Remodelling an antibody Fv against a SPOR domain-containing protein

The target, a SPOR domain-containing protein from Roseobacteraceae: MTPQKRIPLSLLGAATGLILASLATGAQAACYVEFKAKKDNPLQLFHEVVRIEGPCTQANARAQLQQRLARQGITLLKVMSVRDE

The starting heavy-chain and light-chain variable domains: VH: QVQLQESGPGLVAPSQSLSITCTVSGFSLTSYDVNWVRQPPGKGLEWLGMITPDGDTYYNSALKSRLSISKDNSKSQVFLKMNSLHTDDTARYYCARDLRDVLDYWGQGTTLTVSS VL: DIVLTQSPASLSASVGETVTITCRASGNEEIDIAWYQQKQGKSPQLLVYYDEYLYDGVPSRFSGSGSGTQYSLKINSLQPDDFGSYYCQHTKKGITTFGGGTKLEIK

Co-folded model of the target and the binder:
Amino acid sequence: MTPQKRIPLSLLGAATGLILASLATGAQAACYVEFKAKKDNPLQLFHEVVRIEGPCTQANARAQLQQRLARQGITLLKVMSVRDE
Amino acid sequence: QVQLQESGPGLVAPSQSLSITCTVSGFSLTSYDVNWVRQPPGKGLEWLGMITPDGDTYYNSALKSRLSISKDNSKSQVFLKMNSLHTDDTARYYCARDLRDVLDYWGQGTTLTVSS
Amino acid sequence: DIVLTQSPASLSASVGETVTITCRASGNEEIDIAWYQQKQGKSPQLLVYYDEYLYDGVPSRFSGSGSGTQYSLKINSLQPDDFGSYYCQHTKKGITTFGGGTKLEIK
Repeated sequence: MTPQKRIPLSLLGAATGLILASLATGAQAACYVEFKAKKDNPLQLFHEVVRIEGPCTQANARAQLQQRLARQGITLLKVMSVRDE
Repeated sequence: QVQLQESGPGLVAPSQSLSITCTVSGFSLTSYDVNWVRQPPGKGLEWLGMITPDGDTYYNSALKSRLSISKDNSKSQVFLKMNSLHTDDTARYYCARDLRDVLDYWGQGTTLTVSS
Repeated sequence: DIVLTQSPASLSASVGETVTITCRASGNEEIDIAWYQQKQGKSPQLLVYYDEYLYDGVPSRFSGSGSGTQYSLKINSLQPDDFGSYYCQHTKKGITTFGGGTKLEIK
């Protein structure tokens, strides 16, 4: 039986973004994606936040996550938010 | 097989307390939330509260002052206590397993009648 | 807390008809809706989770849809076994809310 956890959410504030913009050398923006997904047989549901590479957009998030999760037999259902930090 | 079964007193007088036990099998209370839901005769579903694997509880704000949910993981039992009963508390009481914010398995429910 | 308003409260239909039940959410936050069927004298059973996904064993003539504040459950080609009550549900931060229900009766 696969345990189902209630909430593993991780959010970062915007204040660090301003400082990093001032120090562009060595700083790299990170894109965090909150998503929901499932795995069947038996049904498991996921609600997680992960980091992705490349443009911080809904389209890139969906494409990248869909590919990553499929390798684990997990189907992406929704991209809840995309946050550039 | 996942199963939940409620058991309770059936008939209770007003102003007394309700205690209902949900006995579960086929899953661990250390892995899944369990919710309590009631349904007055001929009416809709009313959520009462829930308990997490770690023992945290959440309650319907309108009923919070009268409700207590607890559990015994080793006995696979979840407990609902409701104080200061009114005749409006007459309902069928269900427990249900929580699969990430959806209730995928329900008990058959147990009827409570509050009557003087 | 989010309030879920279902409509209609009751509905009569014949076998073979297609019906749609709606669930309207208060507020502007992103939500997910689950749908439950309750047959007369039975416990509720999960039909749809996260707006549109069918729970295991649910016939494909059921479908969920919606976004924002407006959600629907559609039942194509009603069967005798589909008559009963239907409830939408949302959970946020541990707090669960049910809609008021829709009773689907045979005409």

The site centred on target strand residues K36, K38, L45, H47, L77, K78 and M80, with D40 and L43 in loops, a surface mixing lysines with hydrophobic side chains. The light chain made most of the starting contacts, while the heavy chain met L43, L45, E48 and the N-terminal P3 and R6. Numbering is sequential along each chain, and residues without a chain label are the target's.

All structures and binding effects here were computed, and experiments might show otherwise. A script chose the swaps, making each mutant from the template, the best design up to that point.

The first mutant combined heavy-chain P53V/R100V with light-chain I31P. Of the old residues, only the arginine held steady contacts, lying against R6 and L45 and pairing with E48. The model reported improved binding, and this became the template. Heavy-chain V100 gave up the salt bridge but rested on K5 and L45, light-chain P31 grazed K78, and heavy-chain V53 made no lasting contact. Valine may suit a spot beside leucine and basic residues better than arginine, though the swaps could not be separated.

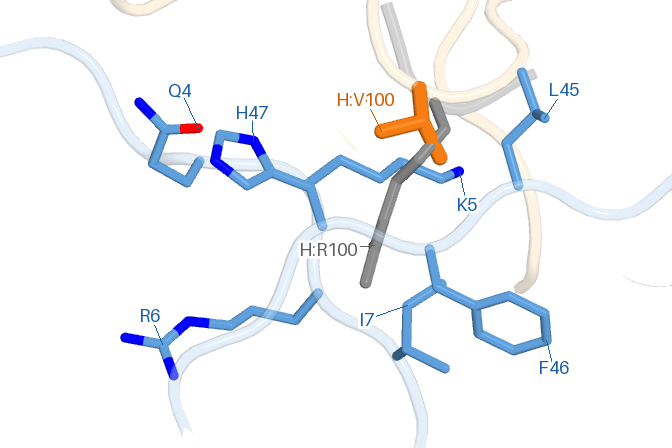
Heavy-chain R100V with K5, R6 and L45, the old side chain in gray, the new in orange and target residues in blue. In every panel, a dashed line is a polar contact in that particular model; the text goes by what most predictions agree on, which may be fewer bonds.

Heavy-chain V100I came with light-chain Y49D/I95F. The valine lay on K5 and L45, the tyrosine covered L43 and L45, and the isoleucine was off the interface. Predicted affinity worsened sharply. The model found no reliable placement, so the cause was uncertain, but putting a charge against leucines is a plausible one.

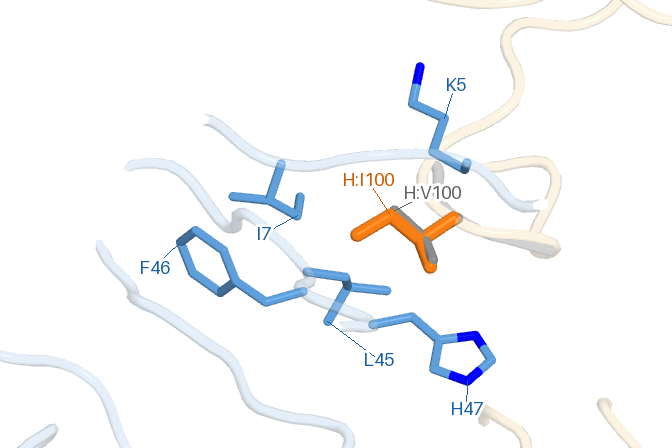
Heavy-chain V100I, laid onto the template's pose, with K5, L45 and H47.

Next were heavy-chain D33L/V53P and light-chain Y49P. The aspartate only brushed K5, the valine had no steady partner, and the tyrosine was again the one covering L43 and L45. As modelled, these swaps badly impaired binding. Again there was no trustworthy complex to inspect. Proline would remove the aromatic cover and might distort the framework just before CDR-L2.

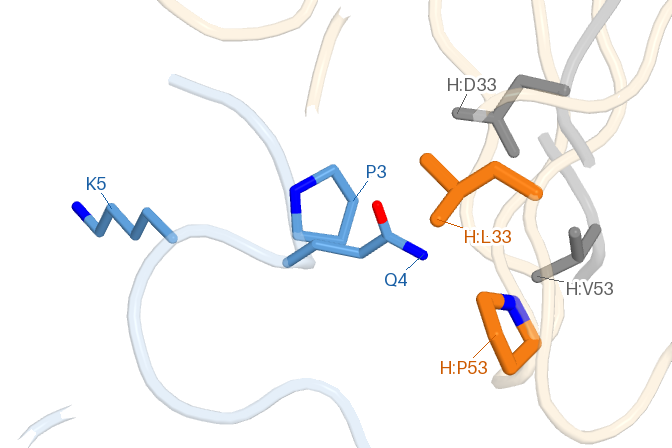
Heavy-chain D33L/V53P with P3, Q4 and K5.

Heavy-chain D54S/V100R/V102I replaced an aspartate away from the target, the valine on K5 and L45, and a valine just reaching L45. Computed binding strength fell. In a shifted pose, heavy-chain R100 and I102 both met L45, the arginine also hydrogen-bonding to its backbone, while the serine stayed clear. These added contacts did not explain the decline.

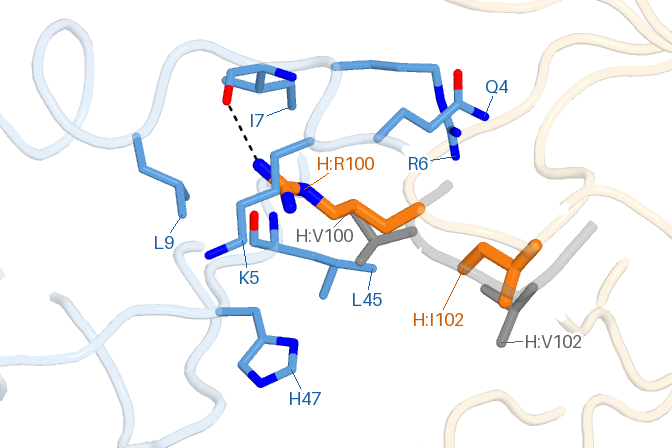
Heavy-chain V100R/V102I with K5, R6, L45 and H47.

In heavy-chain S31F/V100T/D101G, the serine had grazed K5, the valine had met K5 and L45, and the aspartate had brushed K36 and H47. The prediction was reduced binding. The pose moved, and the phenylalanine and glycine found no steady partners. The threonine kept L45 and bonded to its backbone, so for a second time that hydrogen bond came without an overall gain.

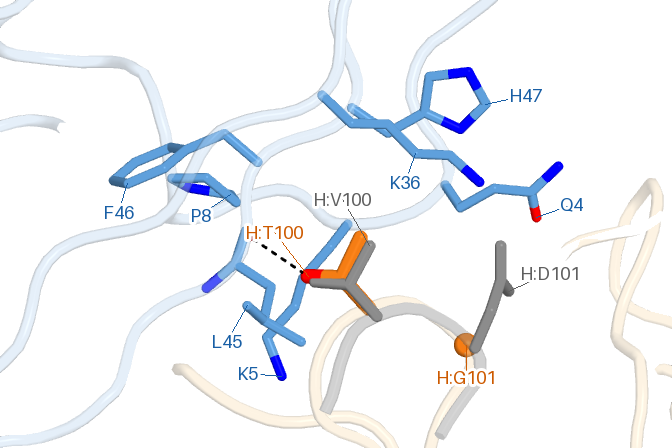
Heavy-chain V100T/D101G with K36, L45 and H47.

Heavy-chain D56S/V102N was paired with light-chain D51T. The heavy-chain aspartate was off the interface, the valine grazed L45, and the light-chain aspartate formed a salt bridge with K78. This mutant was expected to bind more avidly and became the template. Neither the serine nor the threonine held a contact, the asparagine still only brushed L45, and in the adjusted pose light-chain D32 stopped packing against K36. The contacts offered no reason for the gain, but that bridge to K78 was apparently dispensable.

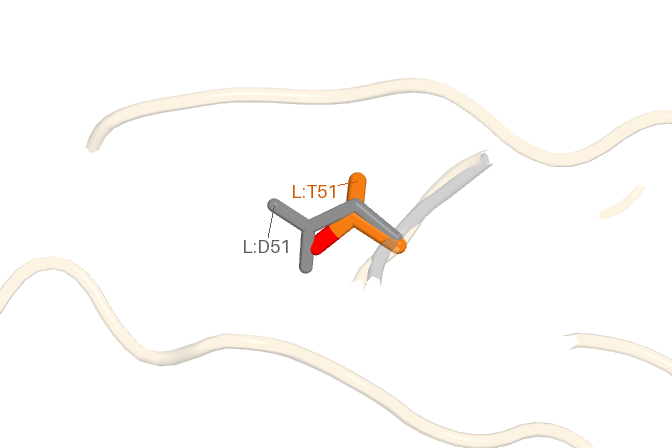
Light-chain D51T, with the old binder laid onto the new pose and no target residue close enough to draw.

Light-chain E30I/E52N replaced two glutamates, neither in steady contact in this template. The model indicated improved binding, and both swaps were carried forward. Light-chain I30 stayed clear, but light-chain N52 hydrogen-bonded to K78. As the pose shifted, light-chain Y50 gained a backbone hydrogen bond with K78, and light-chain Y53 bonded to the L77 backbone and settled against K78. The benefit probably came from this closer fit of CDR-L2 along the strand.

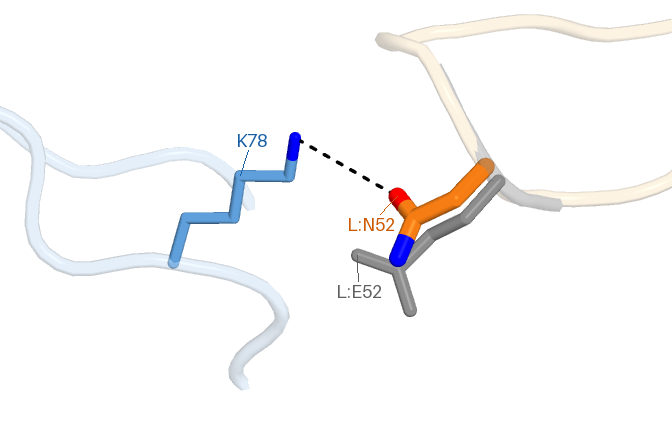
Light-chain E52N with K78.

Heavy-chain V100R was then combined with light-chain Y50A. The valine sat on L45, and the tyrosine spanned K36, L45 and L77 besides its backbone bond with K78. Predicted affinity dropped steeply. The arginine again engaged L45 and its backbone, but the alanine hardly reached L77. The Fv slid toward K38, light-chain D32 lost K78, and light-chain Y53 lost K78 and its bond to L77. The missing ring likely left the loop unsupported, though the arginine may have contributed.

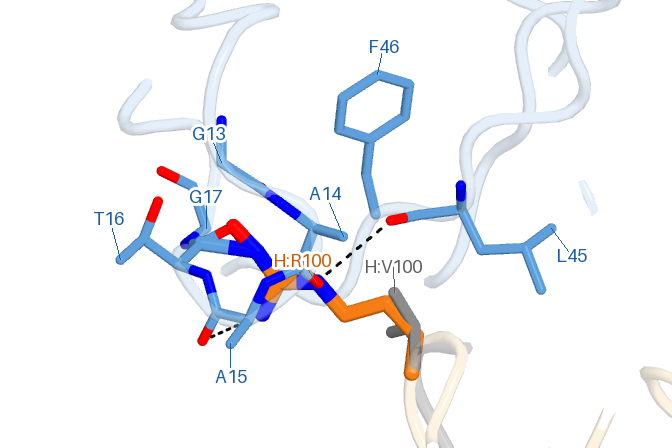
Heavy-chain V100R, with the old binder laid onto the new pose, near L45 and F46.

Heavy-chain D101N with light-chain D32T/Y50E changed an aspartate that brushed H47, an aspartate bridging K36 and K78, and that same tyrosine. In the model, binding was severely impaired. The Fv took a different pose, with the asparagine out of contact and the threonine only grazing K36. The glutamate paired with K36 and touched L77, but seemingly could not replace both a broad ring and a well-placed carboxylate.

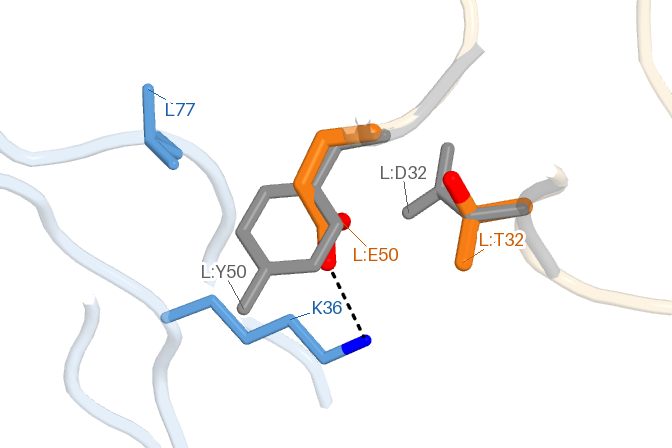
Light-chain D32T/Y50E, with the old binder laid onto the new pose, beside K36 and L77.

Light-chain T51G/N52S altered a threonine that grazed K78 and the asparagine hydrogen-bonded to it. Computed binding weakened. Neither new residue held the target, and light-chain Y53 slipped off K78. Serine may be too short to reach the lysine, and glycine may have loosened the turn.

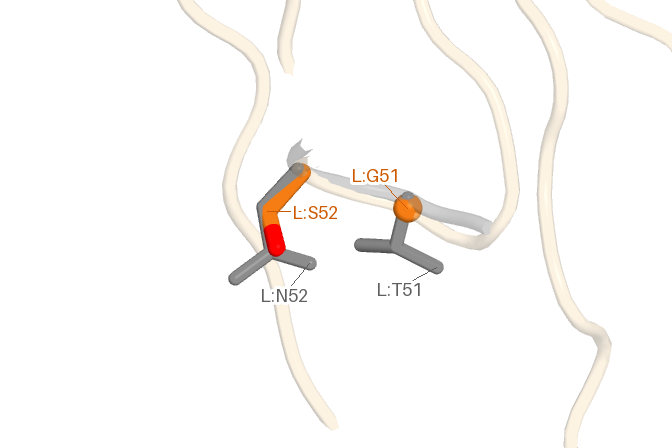
Light-chain T51G/N52S, with the old binder laid onto the new pose and no target residue close enough to draw.

Light-chain Y50I/N52Q replaced the tyrosine across K36, L45 and L77, and the asparagine on K78. The prediction was much weaker binding. The isoleucine reached K36, L77 and K78 but not L45, and the glutamine found no partner. Heavy-chain D101 picked up K36, while light-chain D32 and Y53 let go of K78. Hydrophobicity alone did not appear to reproduce the tyrosine's fit.

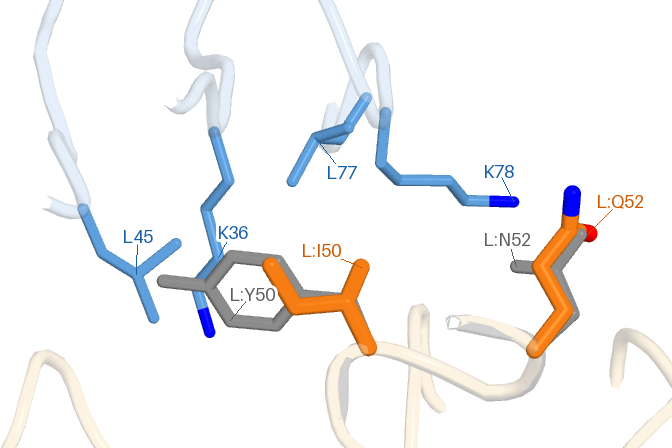
Light-chain Y50I/N52Q, with the old binder laid onto the new pose, beside K36, L45, L77 and K78.

Light-chain P31I/D32S/Y50V changed a proline grazing M80, the aspartate between K36 and K78, and the tyrosine spanning K36, L45 and L77. It was expected to bind far less avidly than the template. The isoleucine made a backbone hydrogen bond with K78, the serine bonded to K36, and the valine touched only L77 and K78. A neutral hydroxyl and a small branched side chain probably supplied too little charge and reach.

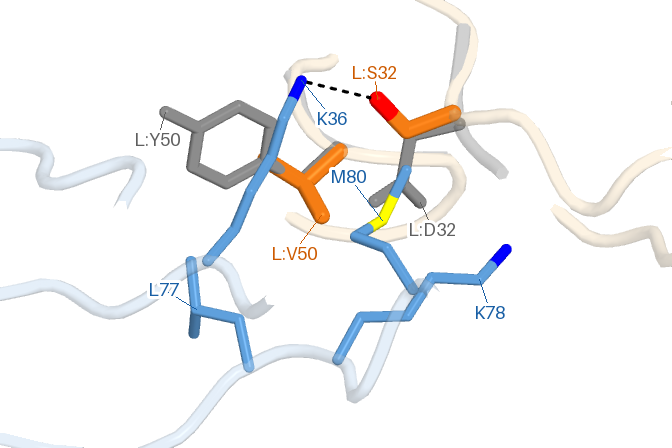
Light-chain D32S/Y50V, with the old binder laid onto the new pose, beside K36, L77, K78 and M80.

Heavy-chain V100T with light-chain D32S changed the valine on L45 and the aspartate bridging the lysines. The model gave strongly impaired binding. The threonine again bonded to the L45 backbone, and the serine to K36. Although unchanged, light-chain Y50 and Y53 lost their hydrogen bonds with the L77–K78 stretch, suggesting that the aspartate helped keep CDR-L2 in register.

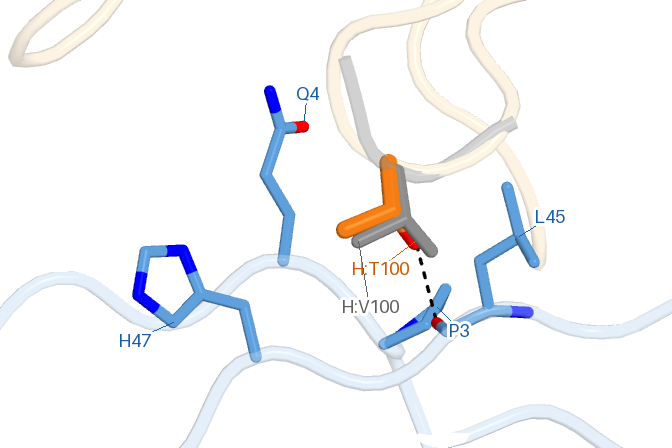
Heavy-chain V100T, with the old binder laid onto the new pose, near L45 and H47.

Light-chain P31I/Y49M/Y50M replaced the proline near M80 and the adjacent tyrosines covering L43, L45, K36 and L77. Predicted affinity was far lower. The isoleucine made its backbone bond with K78, light-chain M49 kept both leucines, and light-chain M50 kept K36 and L77. However, heavy-chain L99 left L43, and light-chain Y53 swung from K78 toward K38. Flexible methionines may position their neighbours less firmly than rings do.

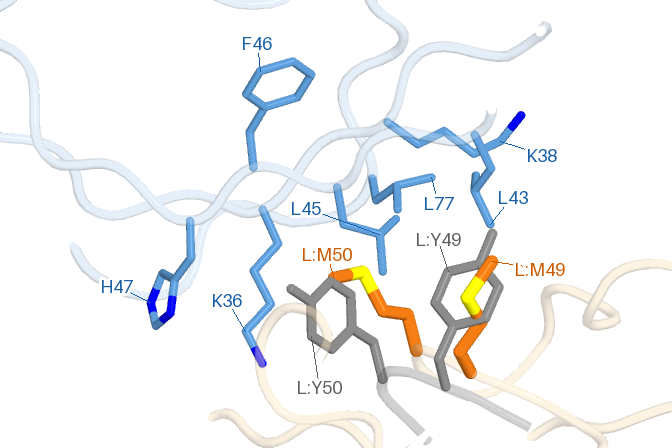
Light-chain Y49M/Y50M with K36, L43, L45 and L77.

Light-chain D32A/D56I removed the aspartate bridging K36 and K78 and another lying close to the like-charged D40. Modelled binding suffered greatly. The alanine touched nothing steadily and the isoleucine only brushed L43. The heavy chain gained salt bridges with K5 and K36, but light-chain Y50 lost L45, and its bond with K78 went along with that of light-chain Y53 to L77. Any relief of repulsion was apparently outweighed.

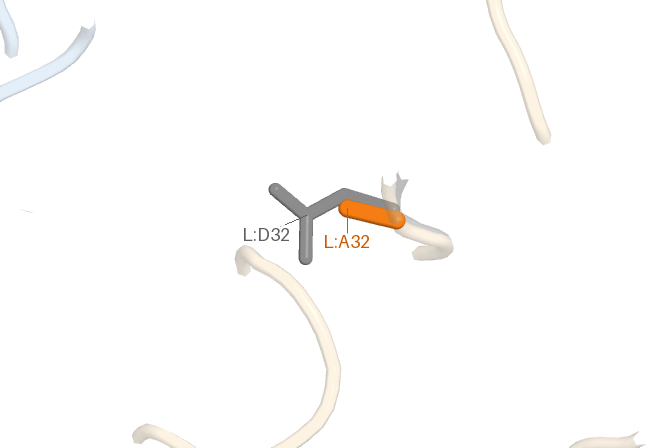
Light-chain D32A, with the old binder laid onto the new pose and no target residue close enough to draw.

Light-chain Y49H/Y50L/Y55S replaced tyrosines that together covered L43, L45, K36 and L77. Computed binding strength fell a long way. No credible pose emerged, presumably because so much aromatic surface went at once.

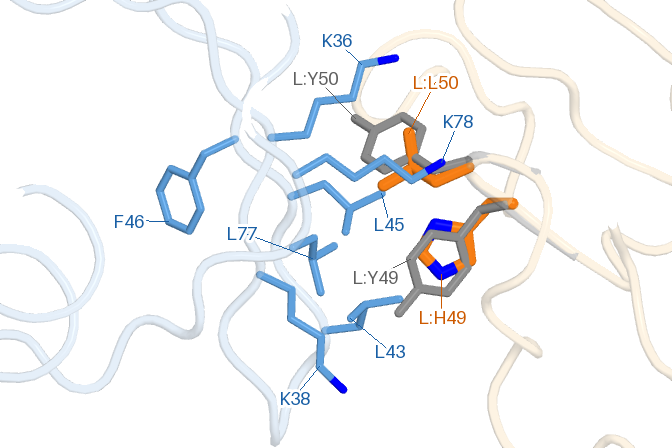
Light-chain Y49H/Y50L, laid onto the template's pose, with K36, L43, L45 and L77.

Light-chain D32W/Y53W enlarged the aspartate between the lysines and the tyrosine that lay on L77 and K78 and bonded to the L77 backbone. The prediction was greatly reduced binding. Light-chain W32 leaned on K36 and M80, and light-chain W53 on K38 and L77. The original salt bridges and both CDR-L2 backbone bonds were gone, so extra bulk, and new heavy-chain D101 pairings with R6 and K36, seemed poor compensation.

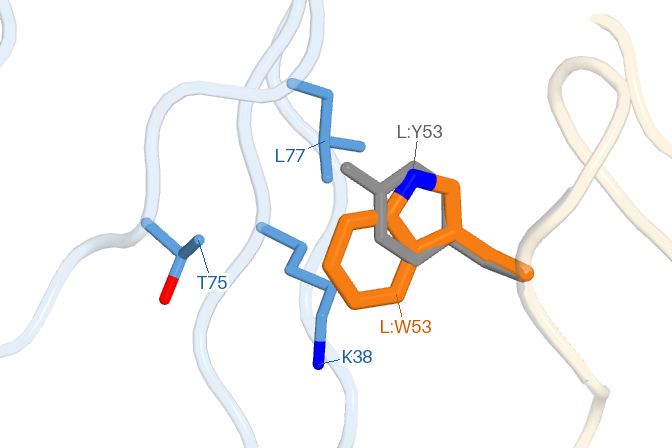
Light-chain Y53W, with the old binder laid onto the new pose, beside K38, T75 and L77.

Light-chain P31A/T51E changed residues that only grazed M80 and K78, respectively. This mutant was expected to bind much less avidly. The alanine made no contact. The glutamate formed a salt bridge with K78, but light-chain Y50 lost its backbone bond there and light-chain Y53 its packing. As with the earlier aspartate, an acid here may draw K78 away from a better arrangement, although losing the proline could also matter.

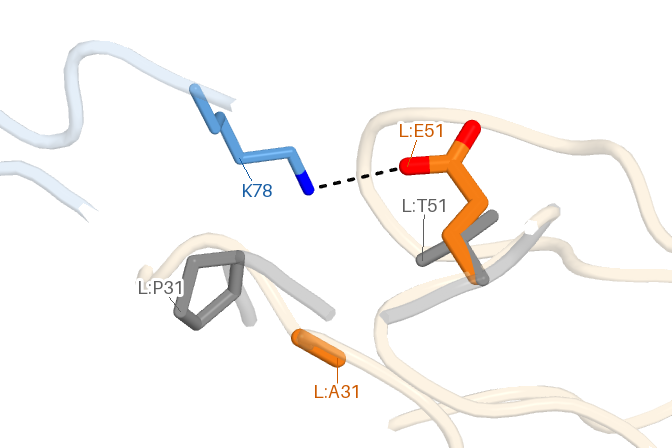
Light-chain P31A/T51E, with the old binder laid onto the new pose, near K78.

The best design was therefore the template reached with light-chain E30I/E52N. It carried heavy-chain P53V/D56S/R100V/V102N and light-chain E30I/I31P/D51T/E52N, had a confidently modelled interface, and was predicted to bind far better than the start.

Its sequence: VH: QVQLQESGPGLVAPSQSLSITCTVSGFSLTSYDVNWVRQPPGKGLEWLGMITVDGSTYYNSALKSRLSISKDNSKSQVFLKMNSLHTDDTARYYCARDLVDNLDYWGQGTTLTVSS VL: DIVLTQSPASLSASVGETVTITCRASGNEIPDIAWYQQKQGKSPQLLVYYTNYLYDGVPSRFSGSGSGTQYSLKINSLQPDDFGSYYCQHTKKGITTFGGGTKLEIK

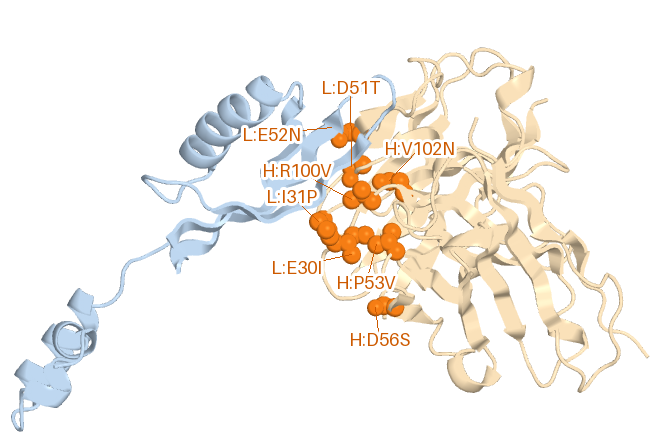
The whole final complex, with the target pale blue, the binder pale orange and side chains that differ from the start as orange spheres.

No swap was tested alone, so the lessons rest on recurring patterns. The predictions favored an interface carried by the light chain, with an acid at light-chain 32 between K36 and K78, and tyrosines at light-chain 49 and 50 over L43, L45, K36 and L77. Every mutant that altered one of these positions fared far worse. With thinner evidence, they favored tyrosines at light-chain 53 and 55, and asparagine at light-chain 52 to hydrogen-bond with K78. On the heavy chain, L99 covered L43 and L45 and a compact valine at 100 sat on L45, where arginine or threonine showed no advantage.

The predictions argued against trading the tyrosines for smaller, flexible or charged side chains, and against adding acids simply because the site has lysines, since neutral residues at light-chain 51 and 52 accompanied the gains. Whether removing the charge of light-chain D56 near D40 would help remained open. Above all, they favored keeping CDR-L2 seated along L77 and K78, as new salt bridges elsewhere never made up for disturbing it.